An exposed β-sheet surface rich in carboxylates poses an awkward problem for a binder: charged groups give up their water reluctantly, and the small alanines between them offer little to grip. The site here, on a peroxiredoxin from Burkholderiales, was such a surface, with a loop and part of a helix alongside. The binder was an antibody Fv. All structures and outcomes below are computed predictions, and none was tested by experiment.

Target sequence: MVTATRLGKPYCVEIGNGRSVVRSDTHKDGQGGDAGMRPHELLESALAACVCMSIDLAARRAGVTLPACTADVAVDRLDHETGFDIALRFAAPLSHAQQTLVRDAVQASPVARTLGKPIRVRPATIVSG

Starting design: VH: QVQLQESGPGLVKPSETLSLTCTVSGFPVSDADWHWVRQAPGKGLEWLGVITKDGITLYNTPFTSRLTISVDTSKNQFSLKLSSVTAADTAVYYCARRRSTFFSHWGQGTLVTVSS VL: EIVLTQSPDFQSVTPKEKVTITCRASQSVFRKVHWYQQKPDQSPKLLIKHVLFPLSGIPSRFSGSGSGTDFTLTINSLEAEDAATYYCQQVYSSLLTFGQGTKLEIK

In silico complex, binder last:
Amino acid sequence: MVTATRLGKPYCVEIGNGRSVVRSDTHKDGQGGDAGMRPHELLESALAACVCMSIDLAARRAGVTLPACTADVAVDRLDHETGFDIALRFAAPLSHAQQTLVRDAVQASPVARTLGKPIRVRPATIVSG
Amino acid sequence: QVQLQESGPGLVKPSETLSLTCTVSGFPVSDADWHWVRQAPGKGLEWLGVITKDGITLYNTPFTSRLTISVDTSKNQFSLKLSSVTAADTAVYYCARRRSTFFSHWGQGTLVTVSS
Amino acid sequence: EIVLTQSPDFQSVTPKEKVTITCRASQSVFRKVHWYQQKPDQSPKLLIKHVLFPLSGIPSRFSGSGSGTDFTLTINSLEAEDAATYYCQQVYSSLLTFGQGTKLEIK
Repeated sequence: MVTATRLGKPYCVEIGNGRSVVRSDTHKDGQGGDAGMRPHELLESALAACVCMSIDLAARRAGVTLPACTADVAVDRLDHETGFDIALRFAAPLSHAQQTLVRDAVQASPVARTLGKPIRVRPATIVSG
Repeated sequence: QVQLQESGPGLVKPSETLSLTCTVSGFPVSDADWHWVRQAPGKGLEWLGVITKDGITLYNTPFTSRLTISVDTSKNQFSLKLSSVTAADTAVYYCARRRSTFFSHWGQGTLVTVSS
Repeated sequence: EIVLTQSPDFQSVTPKEKVTITCRASQSVFRKVHWYQQKPDQSPKLLIKHVLFPLSGIPSRFSGSGSGTDFTLTINSLEAEDAATYYCQQVYSSLLTFGQGTKLEIK
């Protein structure tokens, strides 16, 4: 559960969950700025973060040491679906066993699984006050 | 399944207006951002401008005073007009559809020669 | 305006050799660079999006690397059908720009 609140000027919003805060912004119609990531970049970020965390968790549970990992994620909006491209880079080469562990961890990533289901954006509820 | 096809005169006289149309098949012209790109003979690709699905236009800096991009939803087409042309405007002109941030679909291109 | 400078402008290459094409941006564009291939008398074709992601169906010999200002397209074992002109494109700015192109020909 997150709350986004406008910060006065278009289109910057502050997004919080009661503990942490991030900002999002964009440029549109000659207004806006770069005070934070764009909304689709936040979507890419959620997957990138989850993939990194899932790899770390899988390695810890298996007692496997992995080199440092970097994840690059790009959204690909097609006509009838949206794809997410994921590239993983490690500070050192992986063994075959390490590669298998990493692939399985990415496939099991909770955000990846959420994005892999049919997604329904239900109508918004408008409330006063 | 999405197809783009440029059409228009292949020869335009200097100082006149170059006018091209891109006919879109298999996709509503109202639902995407549409671009024009050109390529002078033996030269590289040059981005000219875009019209967004919201009707907003953005033109490359050298063309801001001469370029008009418009949409005709009834014909499922978008168009280019470039005024006051010179020999430097001789090029193959491509229409293109942007998907995400890249050009996923291109027309075949049409050569326009500016010659007196 | 963000200028993309490719190197080399032209290269004559032998099949099976490794080919490297570079693209340098006049300012940081992060990883917001695409690579296109254009064969003679054809429209450009997208090869690699966002530096790292080849399109489905692109042969595995094509790869990309780089971030910031310096980007590389690599063809690891050149095939005869790879003779074409290659363009980088930045999409960091809403004012899109292409590199000037790199033409590869077979010896």

HC and LC mark the binder's heavy and light chains, each numbered sequentially rather than by an antibody scheme. In the starting model, HC R97 formed a salt bridge with target D79, LC R31 with target D72, LC K32 with target E41, and the framework residue LC K49 with target D76 and D85. CDR-L2 lay across the target's strands. Each round was compared with the reference, meaning the best design up to that point.

In round 1, the HC W34→L/LC F30→Y change decreased the binder's predicted affinity for the target. Neither original residue, in CDR-H1 and CDR-L1 respectively, had held a steady contact with the target, and the variant could not be placed reliably, so the contacts did not explain the loss. An indirect effect on loop support was possible, but neither substitution could be singled out. The starting design remained the reference.

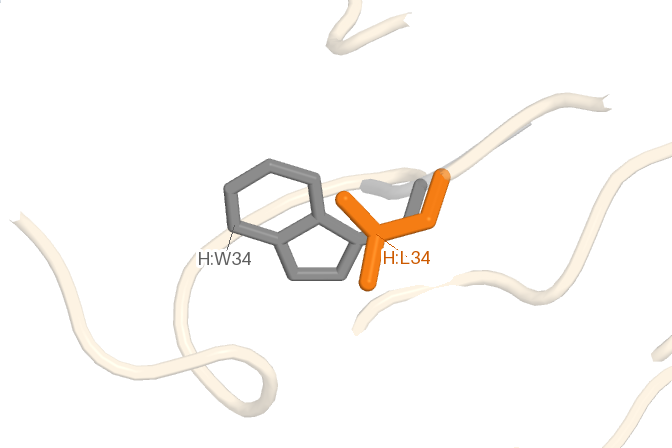
HC W34→L is shown with the old side chain gray and the new one orange, with no target residue (blue in other close-ups) near enough to be drawn. The close-ups each come from a single predicted structure, whose polar contacts are dashed; a bond that most other predictions lack is treated as absent in the text.

In round 2, LC L52→N was a large step backward in predicted binding. The leucine, in CDR-L2, had rested against target D72, whereas the asparagine variant had no dependable bound arrangement. Asparagine is similar in size but polar, which suggested that nonpolar packing mattered here even beside an acidic residue. Leucine was retained.

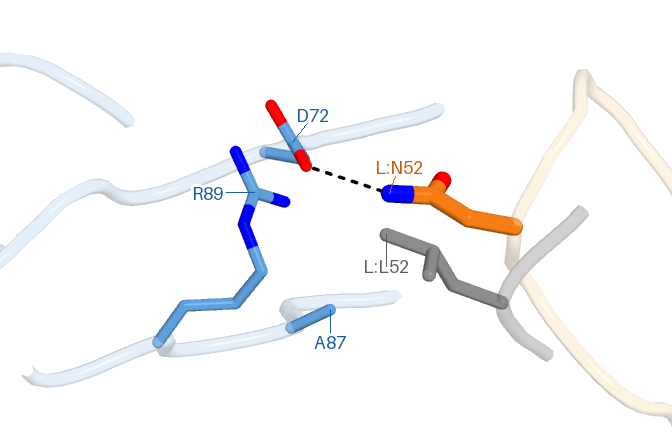
LC L52→N is shown with target D72, A87 and R89.

Round 3 tested HC R97→K, which the prediction placed far below the reference. The CDR-H3 arginine had paired with target D79, and with lysine the model settled on no trustworthy complex. Since the charge was conserved, the salt bridge probably depended on the reach or the flat, hydrogen-bonding shape of the guanidinium group. Arginine stayed.

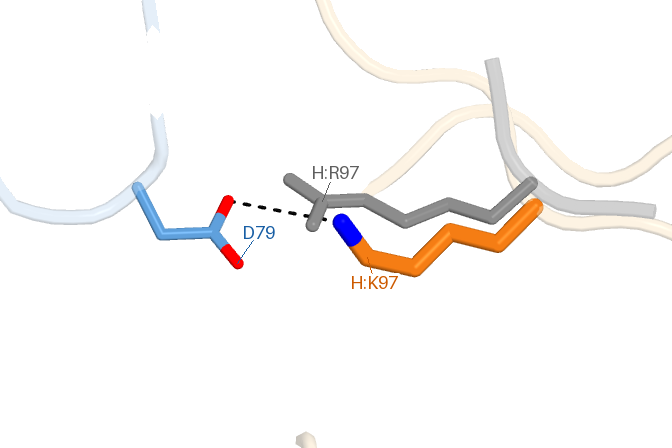
HC R97→K is shown beside target D79.

For LC H50→W, in round 4, essentially no effect on affinity was expected. Histidine and tryptophan both lay against target A74 from this CDR-L2 position. The larger ring found no additional partner, so there appeared to be room for it but little to gain. The substitution was not carried forward.

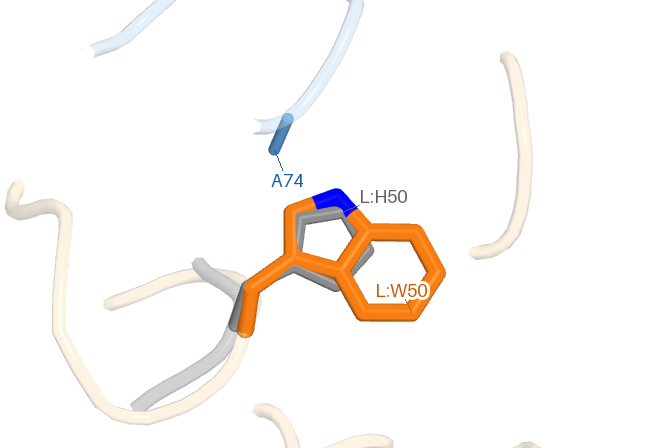
LC H50→W is shown beside target A74.

Round 5, HC F102→H/LC F53→E, was flagged as sharply down in predicted affinity. HC F102, in CDR-H3, had only grazed target D76, while LC F53, in CDR-L2, had covered target A74, D85, I86 and A87. The variant's position on the target was uncertain. A glutamate near target D85 could plausibly have added repulsion while giving up aromatic packing, although the histidine's share was unknown. Both substitutions were dropped.

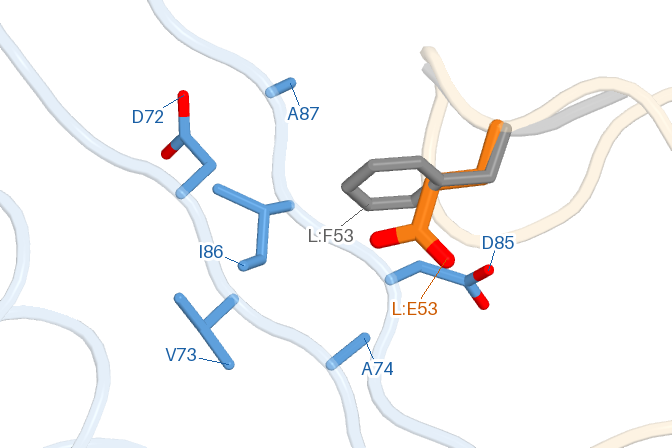
LC F53→E, laid onto the earlier design's pose, is shown with target D72, A74, D85, I86 and A87.

In round 6, LC F53→Y greatly decreased the computed affinity. Tyrosine kept the ring that had covered the strands around target A74 and A87, yet no reliable complex emerged. The added hydroxyl may have lacked room, or been stripped of water without gaining a hydrogen bond. Aromatic character alone seemed insufficient, and phenylalanine was kept.

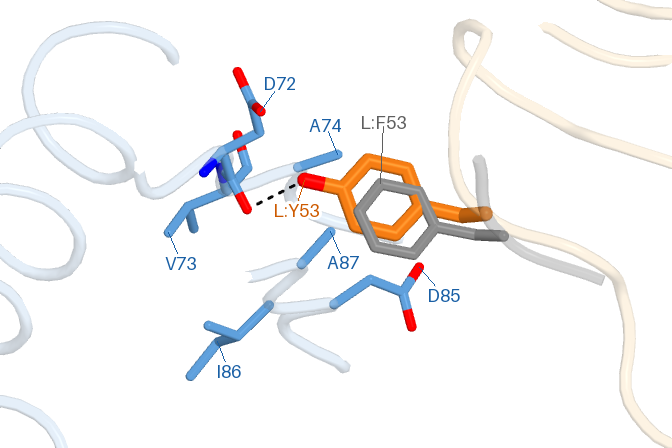
LC F53→Y is shown with target D72, V73, A74, D85, I86 and A87.

In terms of modelled binding, round 7's HC D54→F/LC F53→N was a major setback. HC D54, in CDR-H2, had no persistent target partner in this reference, and the variant could not be positioned with confidence. Replacing the LC F53 ring with a small amide probably sacrificed its packing on the sheet, in keeping with round 6, but a contribution from the HC substitution could not be excluded. The reference was unchanged.

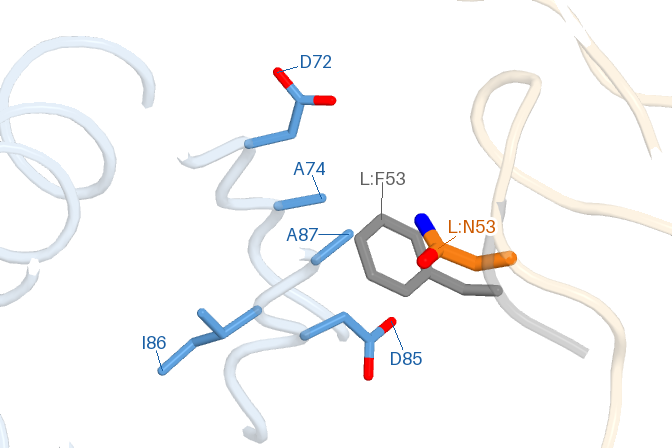
LC F53→N is shown with target D72, A74, D85, I86 and A87.

Round 8 tested LC R31→K, which the prediction placed above the reference. Like the arginine, this CDR-L1 lysine lay against target D72, formed a salt bridge with it, and sat near the positive charge of target R89. The unchanged contacts did not explain the gain, though a smaller cationic group may have fitted more comfortably between those opposite charges. LC K31 was carried forward in the new reference.

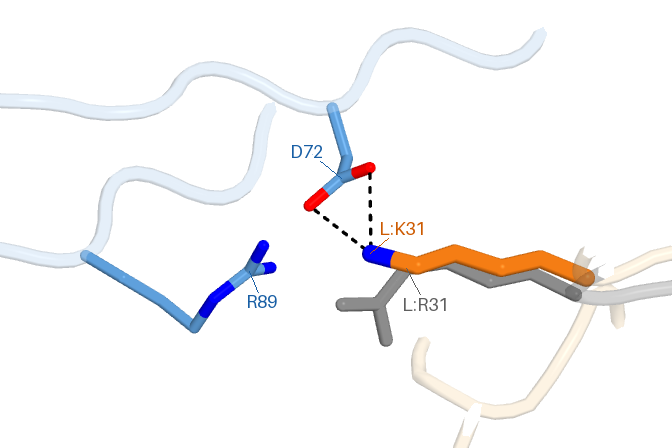
LC R31→K is shown with target D72 and R89.

The expected effect of LC F53→K on affinity, in round 9, was strongly detrimental. The phenylalanine's packing across the strands gave way to an unresolved binding mode. Although lysine could in principle have paired with target D85, every replacement tried here was more polar than phenylalanine, and the results together suggested a need for a flat, nonpolar face. The substitution was discarded.

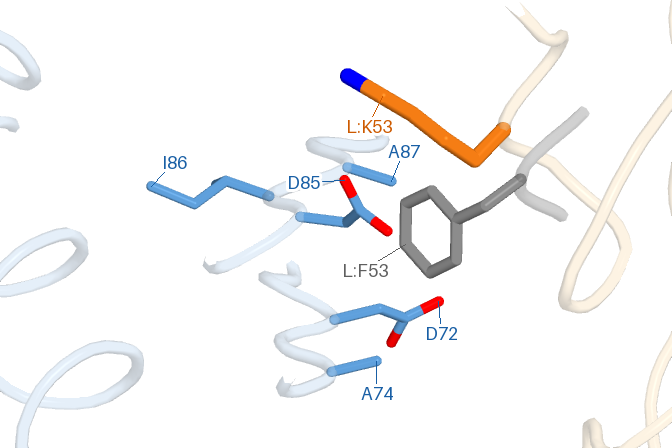
LC F53→K is shown with target D72, A74, D85, I86 and A87.

Round 10, HC F27→L, came back about flat in predicted affinity. The CDR-H1 phenylalanine had leaned on target D79, while the leucine made no lasting contact. That packing therefore seemed to contribute little, in contrast to the HC R97 salt bridge to the same aspartate. The reference kept HC F27.

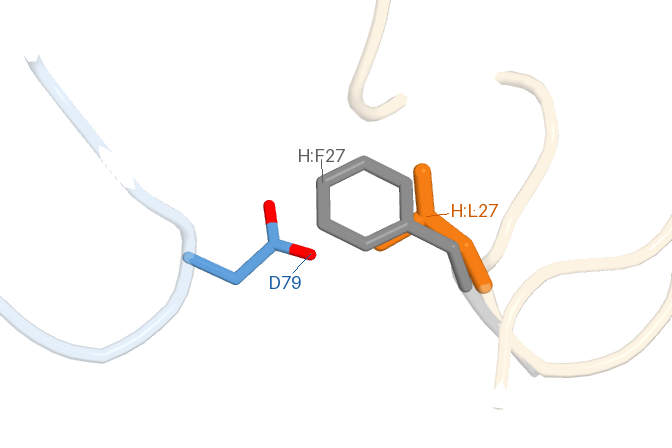
HC F27→L is shown beside target D79.

In round 11, HC F102→Y increased the binder's predicted affinity. Where phenylalanine had scarcely reached target D76, tyrosine sat against it and formed a hydrogen bond. The same added hydroxyl had been costly at LC F53; here it met a carboxylate able to accept its hydrogen bond, which likely accounted for the difference. HC Y102 joined LC K31 in the reference.

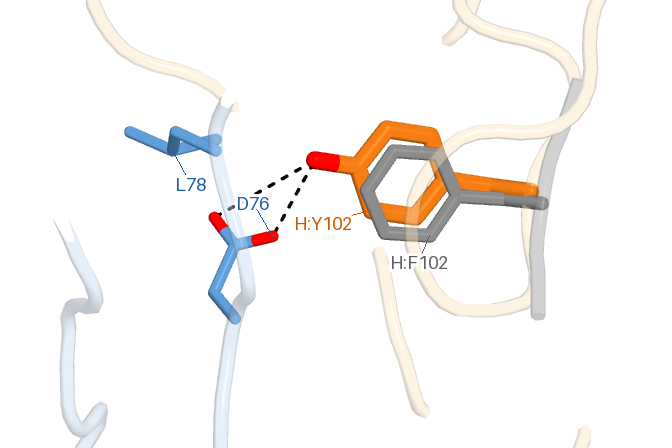
HC F102→Y is shown with target D76 and L78.

In round 12, HC S100→Y was neither a clear gain nor a clear loss in modelled binding. The CDR-H3 serine had brushed target V75, D76 and R77. Tyrosine made fuller contact with target H40, V75 and R77, and neighbouring HC R99 also came to rest against target R77. The cost of accommodating the ring or desolvating polar groups may have offset the extra packing. Serine was retained.

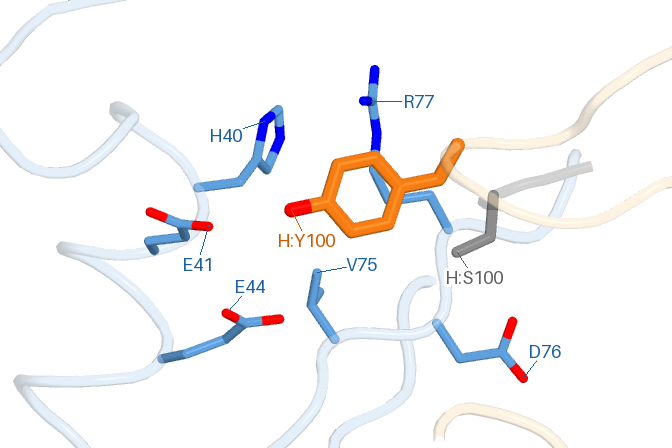
HC S100→Y is shown with target H40, E41, E44, V75, D76 and R77.

Round 13 tested HC D54→S/HC R99→E, which the prediction ranked above the reference. In that reference, HC D54 formed a salt bridge with target K28, whereas the serine had no stable partner. In CDR-H3, HC E99 preserved the arginine's packing against target L78 and added a hydrogen bond to the backbone of target D79, despite lying near that residue's negative charge. Elsewhere, HC S100 gained a hydrogen bond to target D76, and LC F53 lost a contact it had by then made with target D72. The new hydrogen bonds may have outweighed these costs, but neither substitution was tested alone. Both were carried forward.

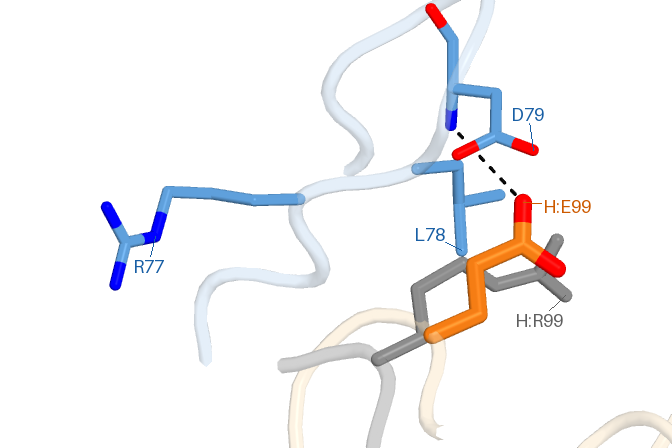
HC R99→E is shown with target R77, L78 and D79.

For HC S100→V/LC K31→I, in round 14, the computed effect on affinity was severely detrimental. HC S100 had nestled against target D76 and hydrogen-bonded to it, while its backbone bonded to that of target R77; LC K31 had paired with target D72. No credible complex was obtained for the variant. Valine lacks the hydroxyl and isoleucine the charge, so either loss, or both, could have been responsible. Neither substitution was kept.

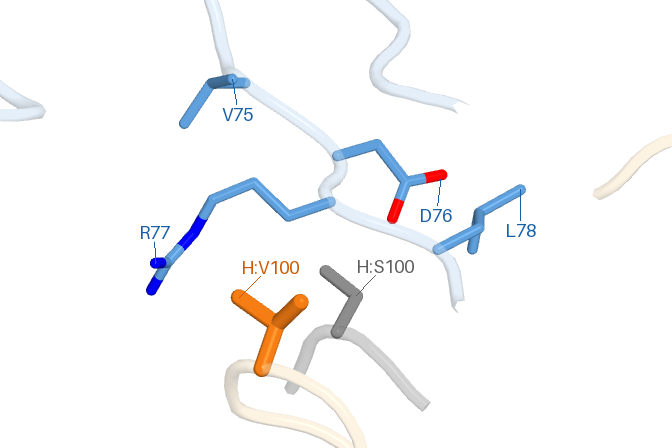
HC S100→V is shown with target V75, D76, R77 and L78.

The best design overall was that of round 13, carrying HC D54→S/HC R99→E/HC F102→Y/LC R31→K. Its predicted binding was far better than that of the start, and its interface was modelled with confidence.

Final design: VH: QVQLQESGPGLVKPSETLSLTCTVSGFPVSDADWHWVRQAPGKGLEWLGVITKSGITLYNTPFTSRLTISVDTSKNQFSLKLSSVTAADTAVYYCARRESTYFSHWGQGTLVTVSS VL: EIVLTQSPDFQSVTPKEKVTITCRASQSVFKKVHWYQQKPDQSPKLLIKHVLFPLSGIPSRFSGSGSGTDFTLTINSLEAEDAATYYCQQVYSSLLTFGQGTKLEIK

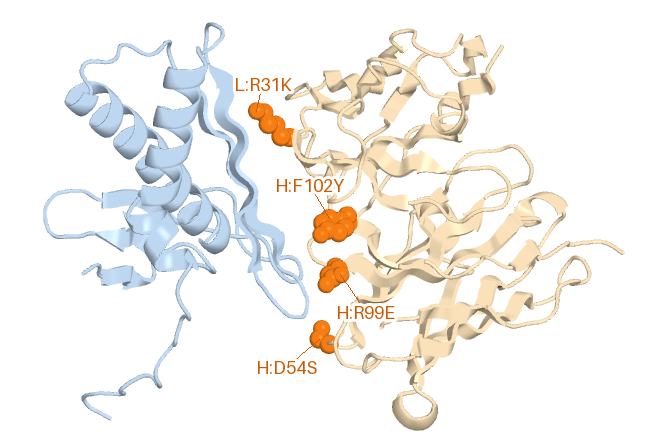
The whole final complex is shown with the target pale blue, the binder pale orange and the side chains that differ from the start as orange spheres.

Taken together, the predictions favored nonpolar packing on the sheet, with well-matched polar partners for the target's carboxylates. LC F53, lying over target D85, I86 and A87, and LC L52, against target D72, supplied the packing. Among the cations, arginine was preferred at HC 97 for target D79, and lysine at LC 31 for target D72. LC K32 and LC K49 kept their salt bridges to target E41 and to target D76 and D85, respectively, but were never varied.

Along target D76 to D79, the favored design offered hydrogen bonds from HC Y102, S100 and E99, although only the tyrosine's benefit was isolated. Extra bulk at LC 50 or HC 100 brought no predicted advantage, and HC 27 tolerated leucine. The predictions argued against polar replacements at LC 52 or LC 53, even tyrosine at the latter, against making HC 100 and LC 31 aliphatic together, and against treating arginine and lysine as interchangeable.